# Tuning a nanobody against an ArsR family regulator

The target is an ArsR family transcriptional regulator from Haloferacales, and the sequence used here may be just one domain of it. The site spans a helical face, with a hydrophobic patch bordered by acidic side chains, and a neighboring pair of strands. The binder is a 118-residue nanobody. All the structures and binding effects that follow are predictions, and however plausible they look, none has been measured.

Target sequence: MSNPTTAQSDIGESLGHTLKDPAQSGILSVLIREAGYELNPSRICKQAGLDLETFYENIDELEESGLVQYTYIVGNGPVYEVDRSNLSSAIEALA

Starting nanobody: EVQLVESGGGLVQPGGSLRLSCTASGMKFRNRAAGWYRQAPGNQRELAATIGPNGDINYADSVKGRFTISRDKNTVYLQMNSLKPEDTAVYYCHLKLYYDAYTSIHYWGQGTQVTVSS

In silico complex, binder last:
Amino acid sequence: MSNPTTAQSDIGESLGHTLKDPAQSGILSVLIREAGYELNPSRICKQAGLDLETFYENIDELEESGLVQYTYIVGNGPVYEVDRSNLSSAIEALA
Amino acid sequence: EVQLVESGGGLVQPGGSLRLSCTASGMKFRNRAAGWYRQAPGNQRELAATIGPNGDINYADSVKGRFTISRDKNTVYLQMNSLKPEDTAVYYCHLKLYYDAYTSIHYWGQGTQVTVSS
Repeated sequence: MSNPTTAQSDIGESLGHTLKDPAQSGILSVLIREAGYELNPSRICKQAGLDLETFYENIDELEESGLVQYTYIVGNGPVYEVDRSNLSSAIEALA
Repeated sequence: EVQLVESGGGLVQPGGSLRLSCTASGMKFRNRAAGWYRQAPGNQRELAATIGPNGDINYADSVKGRFTISRDKNTVYLQMNSLKPEDTAVYYCHLKLYYDAYTSIHYWGQGTQVTVSS
């Protein structure tokens, strides 16, 4: 039981870390709250109260954990969204 | 603060090879627009090779087929083969962070000298 449960809880540990980090939790909150809009770095930074360097440092970790994904739009740059499946899995792992 | 540090420049004979590296501190290269520009004495800085956030690669015509850009999480590379005297220049690492359609932040290294001379 321990190994499969531990492997499946990795995304839960990532979410736990994110929730303790003010910048990462702020970004995640914006992505959830504003789902359906094109969320580029400018909009996220304004909504989360972050400068651009802090945003990019923290978005890297969110992308690596699998909680957040992006699409690059020519002329508009990257737009970000929550990976809904991975977020649901992470919430279940924390429960 | 983000700092870019180039290495791998030097003196090489025509036909030789060099591999440039650029390491970023305070920031990662993955999924970012990055590249190599060069400036010969008396000339303006010009694009040599770029790699986009989605991995799209572009080369100046003068280096296509001889130079190869690549990157990993923390480093961007320029493999330079079949070097010519015309490739002599200071090579600068470049990182671009998109903000919106009109605004980006650009970071430049201090440059590494490449000299191709017999």

Residues are numbered sequentially along each chain, without an antibody numbering scheme. At the outset, the nanobody's CDR1 lies against the target's Y56, D60, E63, E64 and Y70, while CDR2 touches the target's Y72. CDR3 reaches from the target's P41 and S42, across L52, E53 and Y56, to the strands around P78.

A script chooses the swaps, which are always in the nanobody. Each variant is built on the current lead, the best design so far, and compared with it.

## The helical face and the neighboring strands

The first variant combines R32G in CDR1 with Y107S in CDR3. The binder's R32 rests on the target's Y56, hydrogen-bonds to its backbone and forms a salt bridge with D60, while the binder's Y107 lies against the target's E53 and hydrogen-bonds to it. The pair is disfavored by the calculation. Neither small replacement keeps a steady contact, and the binder's N31 shifts from the target's Y70 to Y56. New backbone hydrogen bonds, from the binder's E1 to the target's E53 and from R30 to the target's Y70, apparently do not make up for the losses.

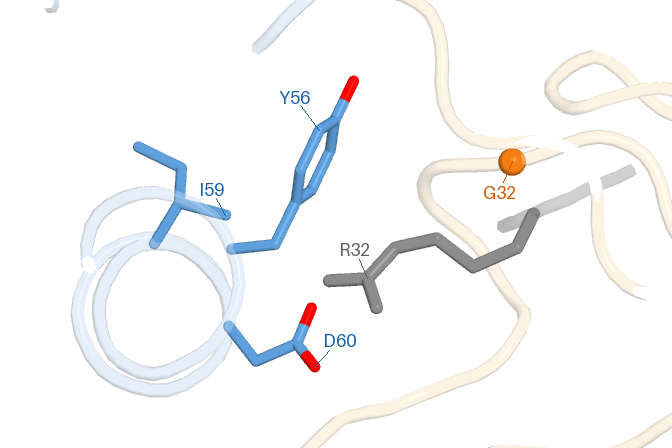
R32G beside the target's Y56, I59 and D60, with the old side chain in gray, the new one in orange and target residues in blue. Each close-up shows one of several predicted models, with close polar atoms joined by dashes; the text counts only contacts that most of the models share.

Next come L97I and D100V, both in CDR3. The binder's L97 sits on the target's Y56, and D100 touches the target's S42. This variant underperforms badly in silico, and no reliable bound arrangement emerges. Both new side chains branch right beside the backbone, which may not suit the loop's shape, but either swap could be responsible.

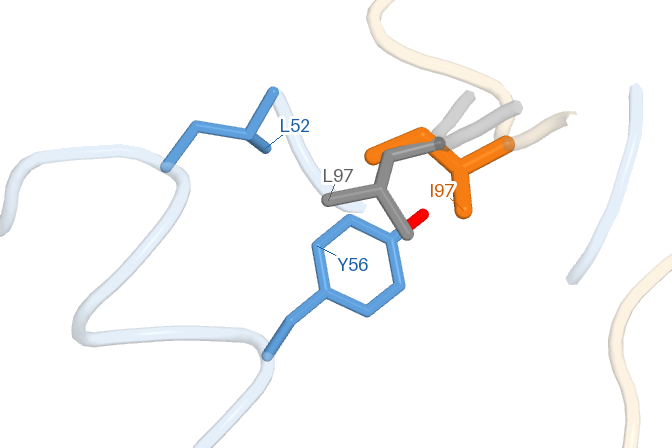
L97I with the target's L52 and Y56.

P53R and Y98K change CDR2 and CDR3 together. The binder's P53 leans on the target's Y72. Its Y98 hydrogen-bonds to that same tyrosine, nestles against Y72, G77 and P78, and uses its backbone to bond with the target's Y56. The calculation strongly disfavors the variant and cannot place it with confidence. Two rings have become flexible, positive chains, probably a poor match for this uncharged part of an otherwise acidic target.

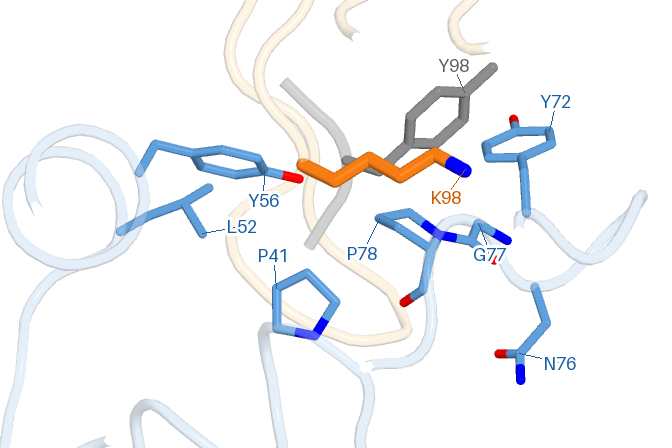
Y98K, with the variant laid onto the earlier design's pose, near the target's Y56, Y72, G77 and P78.

## CDR3 near the target's S42

Y99D is paired with Y107L. The binder's Y99 covers the target's P41, S42 and L52 and shares a backbone-to-backbone hydrogen bond with S42, while Y107 engages the target's E53. In silico the pair underperforms by a wide margin, leaving the binding mode uncertain. Aspartate may be too short to cover the same surface, and leucine has no hydroxyl to offer the target's E53.

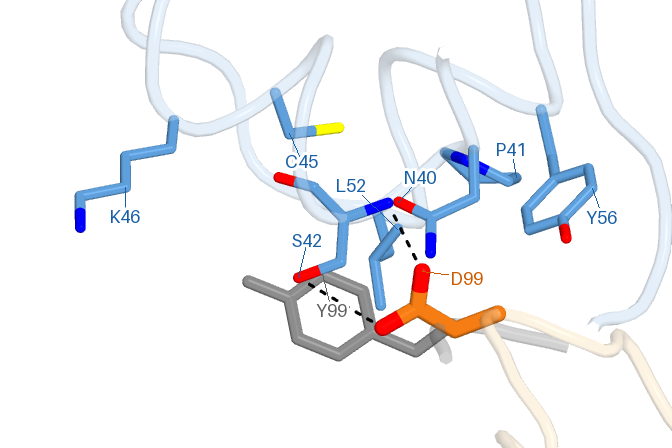
Y99D among the target's P41, S42, L52 and Y56.

Y98R and Y99F replace the adjacent CDR3 tyrosines, the first lying against the target's Y72, G77 and P78 and the second against P41, S42 and L52. The result is heavily disfavored by the calculation, with no dependable model of the complex. Phenylalanine removes only a hydroxyl, so arginine is the more natural suspect, though this pairing cannot establish that.

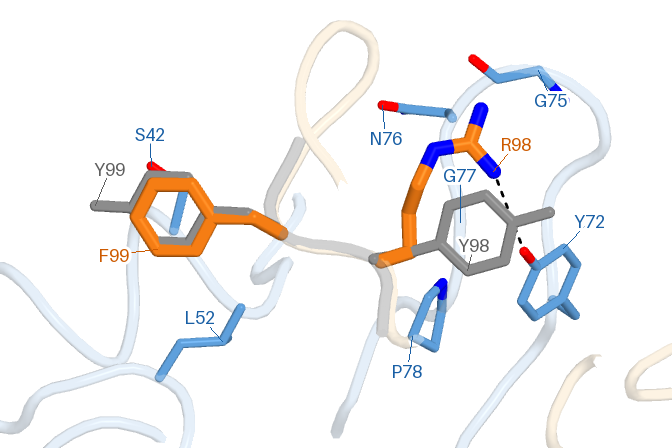
Y98R and Y99F with the target's S42, L52, Y72 and P78.

Y99I changes only the tyrosine that spans the target's P41, S42 and L52. It greatly underperforms the current lead in silico. No convincing docked structure results, and here a single swap is responsible. Being hydrophobic is evidently not enough, and isoleucine's branch next to the backbone may interfere with the main-chain pairing to the target's S42.

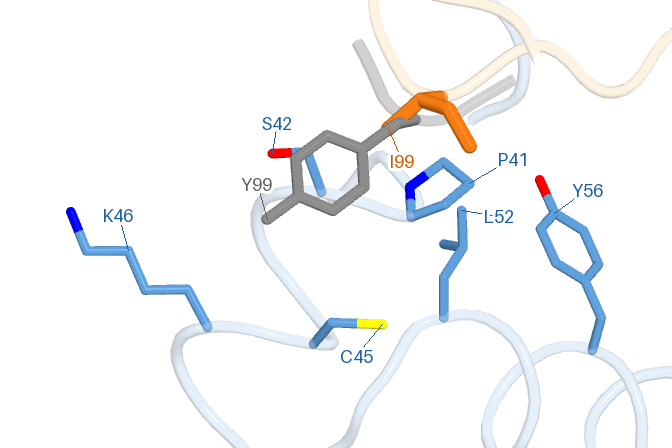
Y99I near the target's P41, S42 and L52.

Y99N and D100Y replace two neighbors that both touch the target's S42, with Y99 also reaching P41 and L52. This combination is sharply disfavored by the calculation, and its placement is unresolved. Asparagine may offer the target's L52 too little surface, or the new tyrosine may crowd the loop.

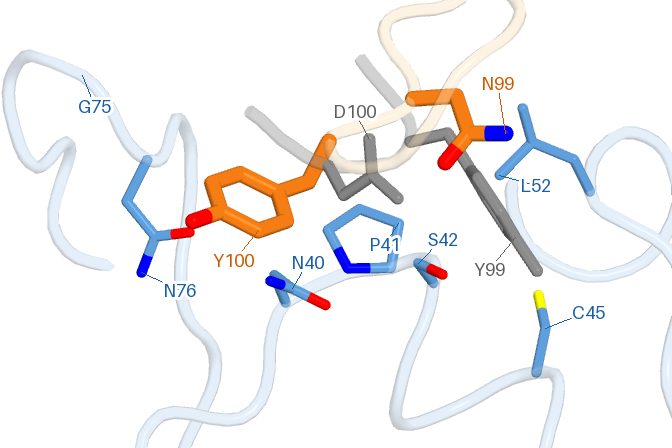
Y99N and D100Y with the target's N40, P41, S42 and L52.

## Around the target's L52 and Y56

The next variant carries F29L in CDR1 and I105V in CDR3. The binder's F29 has no lasting contact with the target, and I105 rests on the target's L52. The pair outperforms the starting design in silico and becomes the current lead, so both swaps carry forward. V105 still meets the target's L52, and L29 stays off the interface. Some polar contacts actually disappear: the salt bridges from the binder's K28 and R30 to the target's E64 and E63, respectively, and N31's hydrogen bond to the target's Y70. The contacts do not explain the gain.

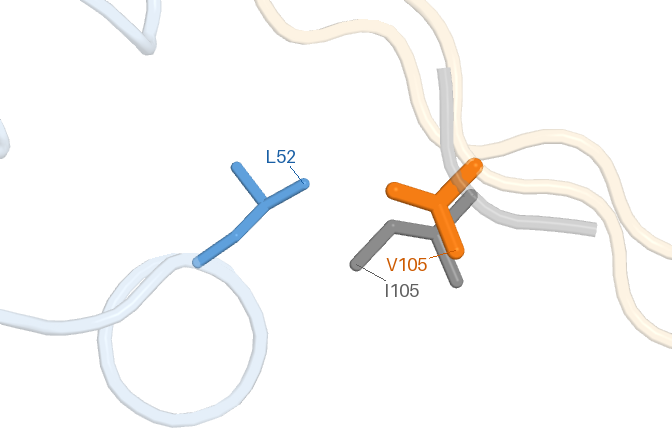
I105V beside the target's L52.

R32S and L97D alter two residues that sit on the target's Y56, with R32 also forming a salt bridge to D60. The calculation disfavors this variant by a large margin and finds no trustworthy way to seat it. Serine is unlikely to reach the target's D60, and aspartate brings a charge to a hydrophobic contact, so either could do harm.

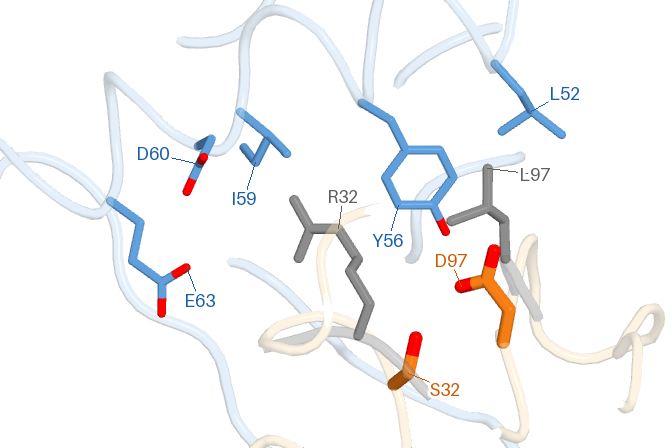
R32S and L97D with the target's L52, Y56 and D60.

Y99L is tried alone. In the current lead, Y99 touches the target's S42 and L52 and pairs with the backbone of S42. The swap underperforms in silico. Leucine keeps those contacts, and the binder's K28 even regains its salt bridge to the target's E64, so the contacts leave the decline unexplained. Leucine branches farther from the backbone than isoleucine, which may be why its penalty is milder, although the two are tested on different leads.

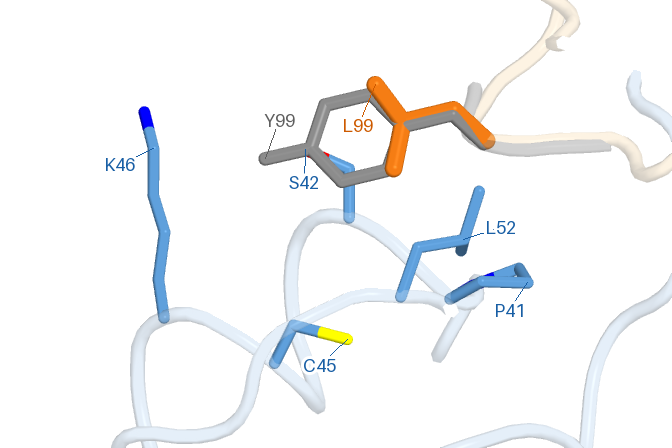
Y99L near the target's P41, S42 and L52.

## CDR1, CDR2 and the rim of the site

A33G in CDR1 comes with D56V in CDR2. Neither the binder's A33 nor its D56 makes steady contact with the target. The variant is favored by the calculation, and both swaps join the current lead. The new residues also stay clear of the target, but CDR3's contacts change. The binder's A101 now touches the target's G75 and forms a backbone-to-backbone hydrogen bond with N76, while Y98 lets go of the target's Y72 and G77. The salt bridge from the binder's K28 to the target's E64 also returns. Glycine may let the loops settle differently, or shedding a negative charge may help near an acidic target. The two effects cannot be separated.

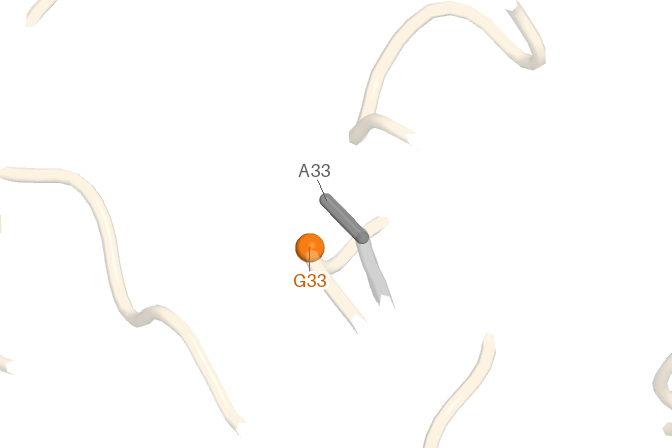
A33G, with no target residue close enough to be drawn.

K28G removes a CDR1 lysine that lies against the target's D60, bonds to it through the backbone and forms a salt bridge with E64. This single swap outperforms the current lead in silico and is carried forward. Glycine keeps only the backbone hydrogen bond to the target's D60. An exposed salt bridge may be worth little against competing water, and glycine could make it easier for the loop to adopt its bound shape.

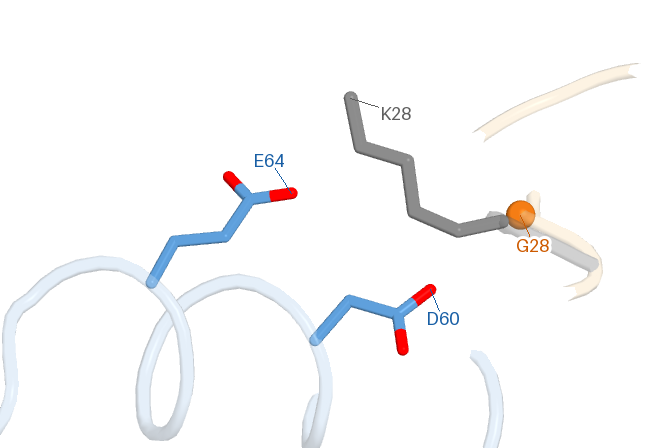
K28G with the target's D60 and E64.

## The CDR3 contacts with the target's L52

Y99W and V105I enlarge two residues that touch the target's L52, with Y99 also engaging S42. The pair is strongly disfavored by the calculation. Tryptophan keeps the old contacts and adds the target's P41 and C45, I105 stays on L52, and the binder's Y98 regains the target's Y72. However, the binder's V2, M27 and L97 lose touch with the target's E53, E57 and L52, respectively. The added bulk may be prying the nanobody away from the helix.

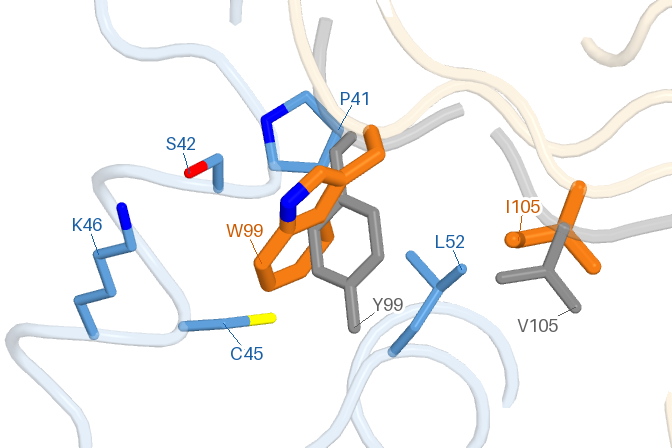
Y99W and V105I with the target's P41, S42, C45 and L52.

K96V and Y99E replace a CDR3 lysine that has no steady target contact and the tyrosine on the target's S42 and L52. The variant performs about the same in silico, so the current lead stays. Glutamate preserves both the packing and the backbone bond, while the binder's L97 and Y102 lose the target's L52 and G75, respectively. Position 99 can therefore do without a ring in this setting. Glutamate's unbranched stem may supply enough surface, though K96V could be masking a cost.

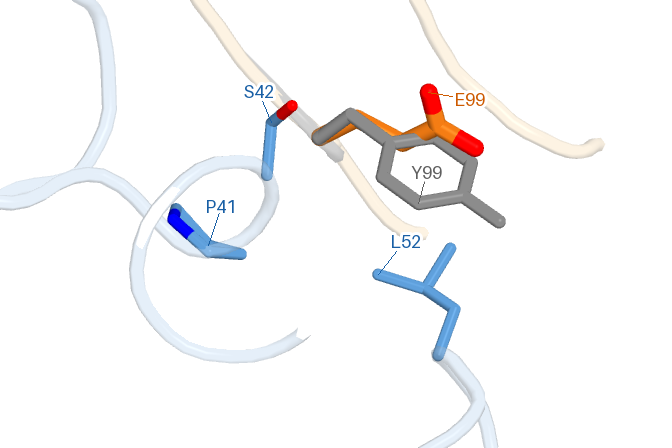
Y99E beside the target's P41, S42 and L52.

## Along the strands and the acidic edge

N54Y changes a CDR2 asparagine that, in the current lead, sits against the target's Y72. The calculation disfavors the swap. The new tyrosine touches the same residue and gains no other partner. The contacts offer no clear cause, though asparagine may better suit the CDR2 turn.

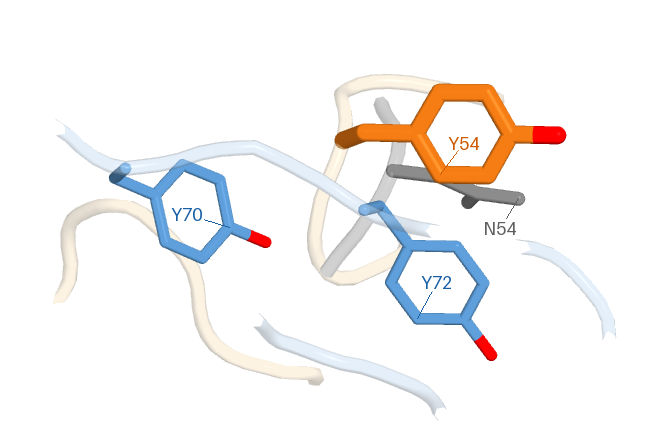
N54Y near the target's Y70 and Y72.

G28N and Y98N each replace a residue that hydrogen-bonds through its backbone, G28 to the target's D60 and Y98 to the target's Y56. Y98 also rests on the target's P78. Together the swaps underperform in silico. All those contacts survive, and N28 adds packing and a side-chain hydrogen bond to the target's D60. Losing glycine's flexibility or tyrosine's broad surface might outweigh that addition.

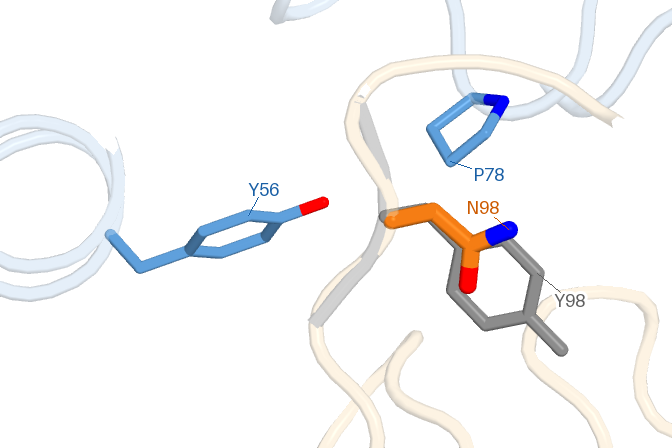
Y98N with the target's Y56 and P78.

G26V adds a side chain to a CDR1 glycine that only grazes the target's E57. It is neither favored nor disfavored by the calculation to any clear degree, and glycine is retained. Valine does settle against the target's E57, but a hydrophobic group probably gains little from an exposed glutamate.

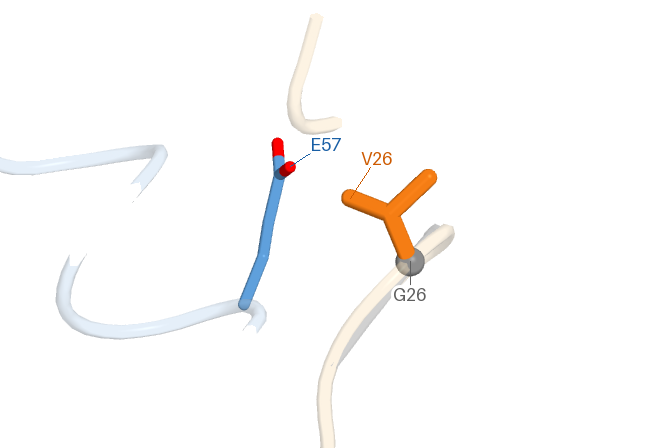
G26V beside the target's E57.

G26P and L97V change that same glycine near the target's E57 and the leucine now spanning the target's L52 and Y56. In silico, the variant underperforms severely. Proline meets the target's E57 and the binder's R30 picks up the target's E64, but V97 reaches only Y56. The binder's A101 and Y102 also come away from the target's G75, and A101 loses its backbone bond to N76. The shorter valine may leave CDR3 poorly supported, although proline's rigidity could contribute too.

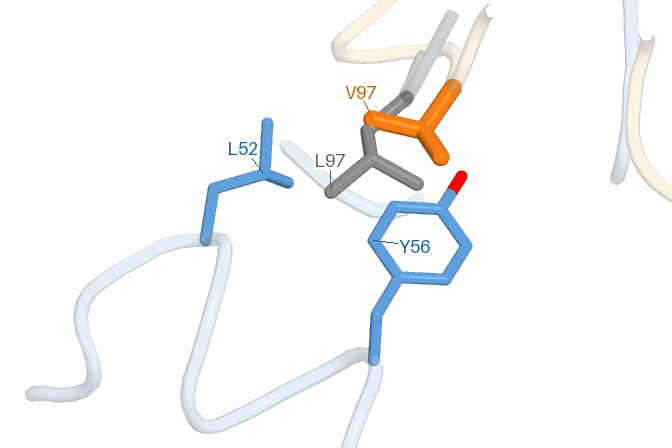
L97V with the target's L52 and Y56.

## What this target wants from a binder

The best design overall carries K28G, F29L, A33G, D56V and I105V. It far outperforms the starting nanobody in silico, and its interface is predicted with confidence.

Final nanobody: EVQLVESGGGLVQPGGSLRLSCTASGMGLRNRGAGWYRQAPGNQRELAATIGPNGVINYADSVKGRFTISRDKNTVYLQMNSLKPEDTAVYYCHLKLYYDAYTSVHYWGQGTQVTVSS

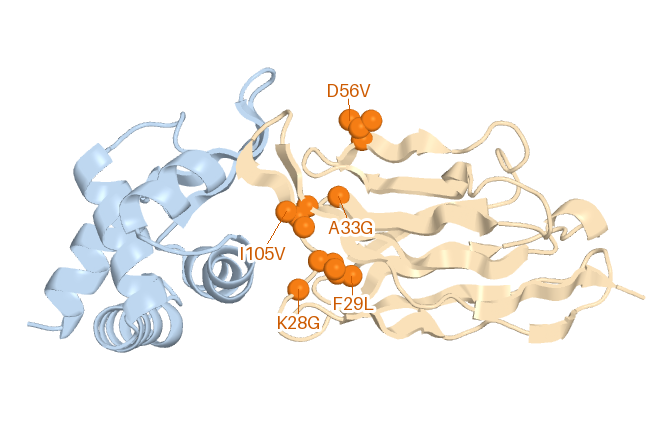
The whole final complex, with the target in pale blue, the binder in pale orange and the side chains that differ from the start as orange spheres.

The predictions favor hydrophobic cover over the target's L52 and Y56, supplied by the binder's M27, L97 and V105. Every variant that replaces L97 is strongly disfavored, although each also carries a second swap. At the acidic edge, the favored design keeps R32 on the target's Y56 and D60, Y107 on the target's E53, and the framework's K73 paired with the target's E64.

Backbone hydrogen bonds tie the modelled interface together: the binder's G28 to the target's D60, P53 to Y70, Y98 to Y56, Y99 to S42 and A101 to N76. The predictions favor glycine over lysine at binder position 28 and asparagine over tyrosine at 54. Tyrosine is unbeaten at both 98 and 99, though glutamate at 99 holds level alongside K96V.

The calculations argue against isoleucine or leucine at binder position 99. With the caveat that the swaps come in pairs, they also discourage positive side chains facing the target's strands, short polar residues at 97 to 99, and extra bulk over the target's L52. Added contacts are no guarantee of stronger predicted binding here, and the favored changes trim side chains at or just behind the interface or remove their charge.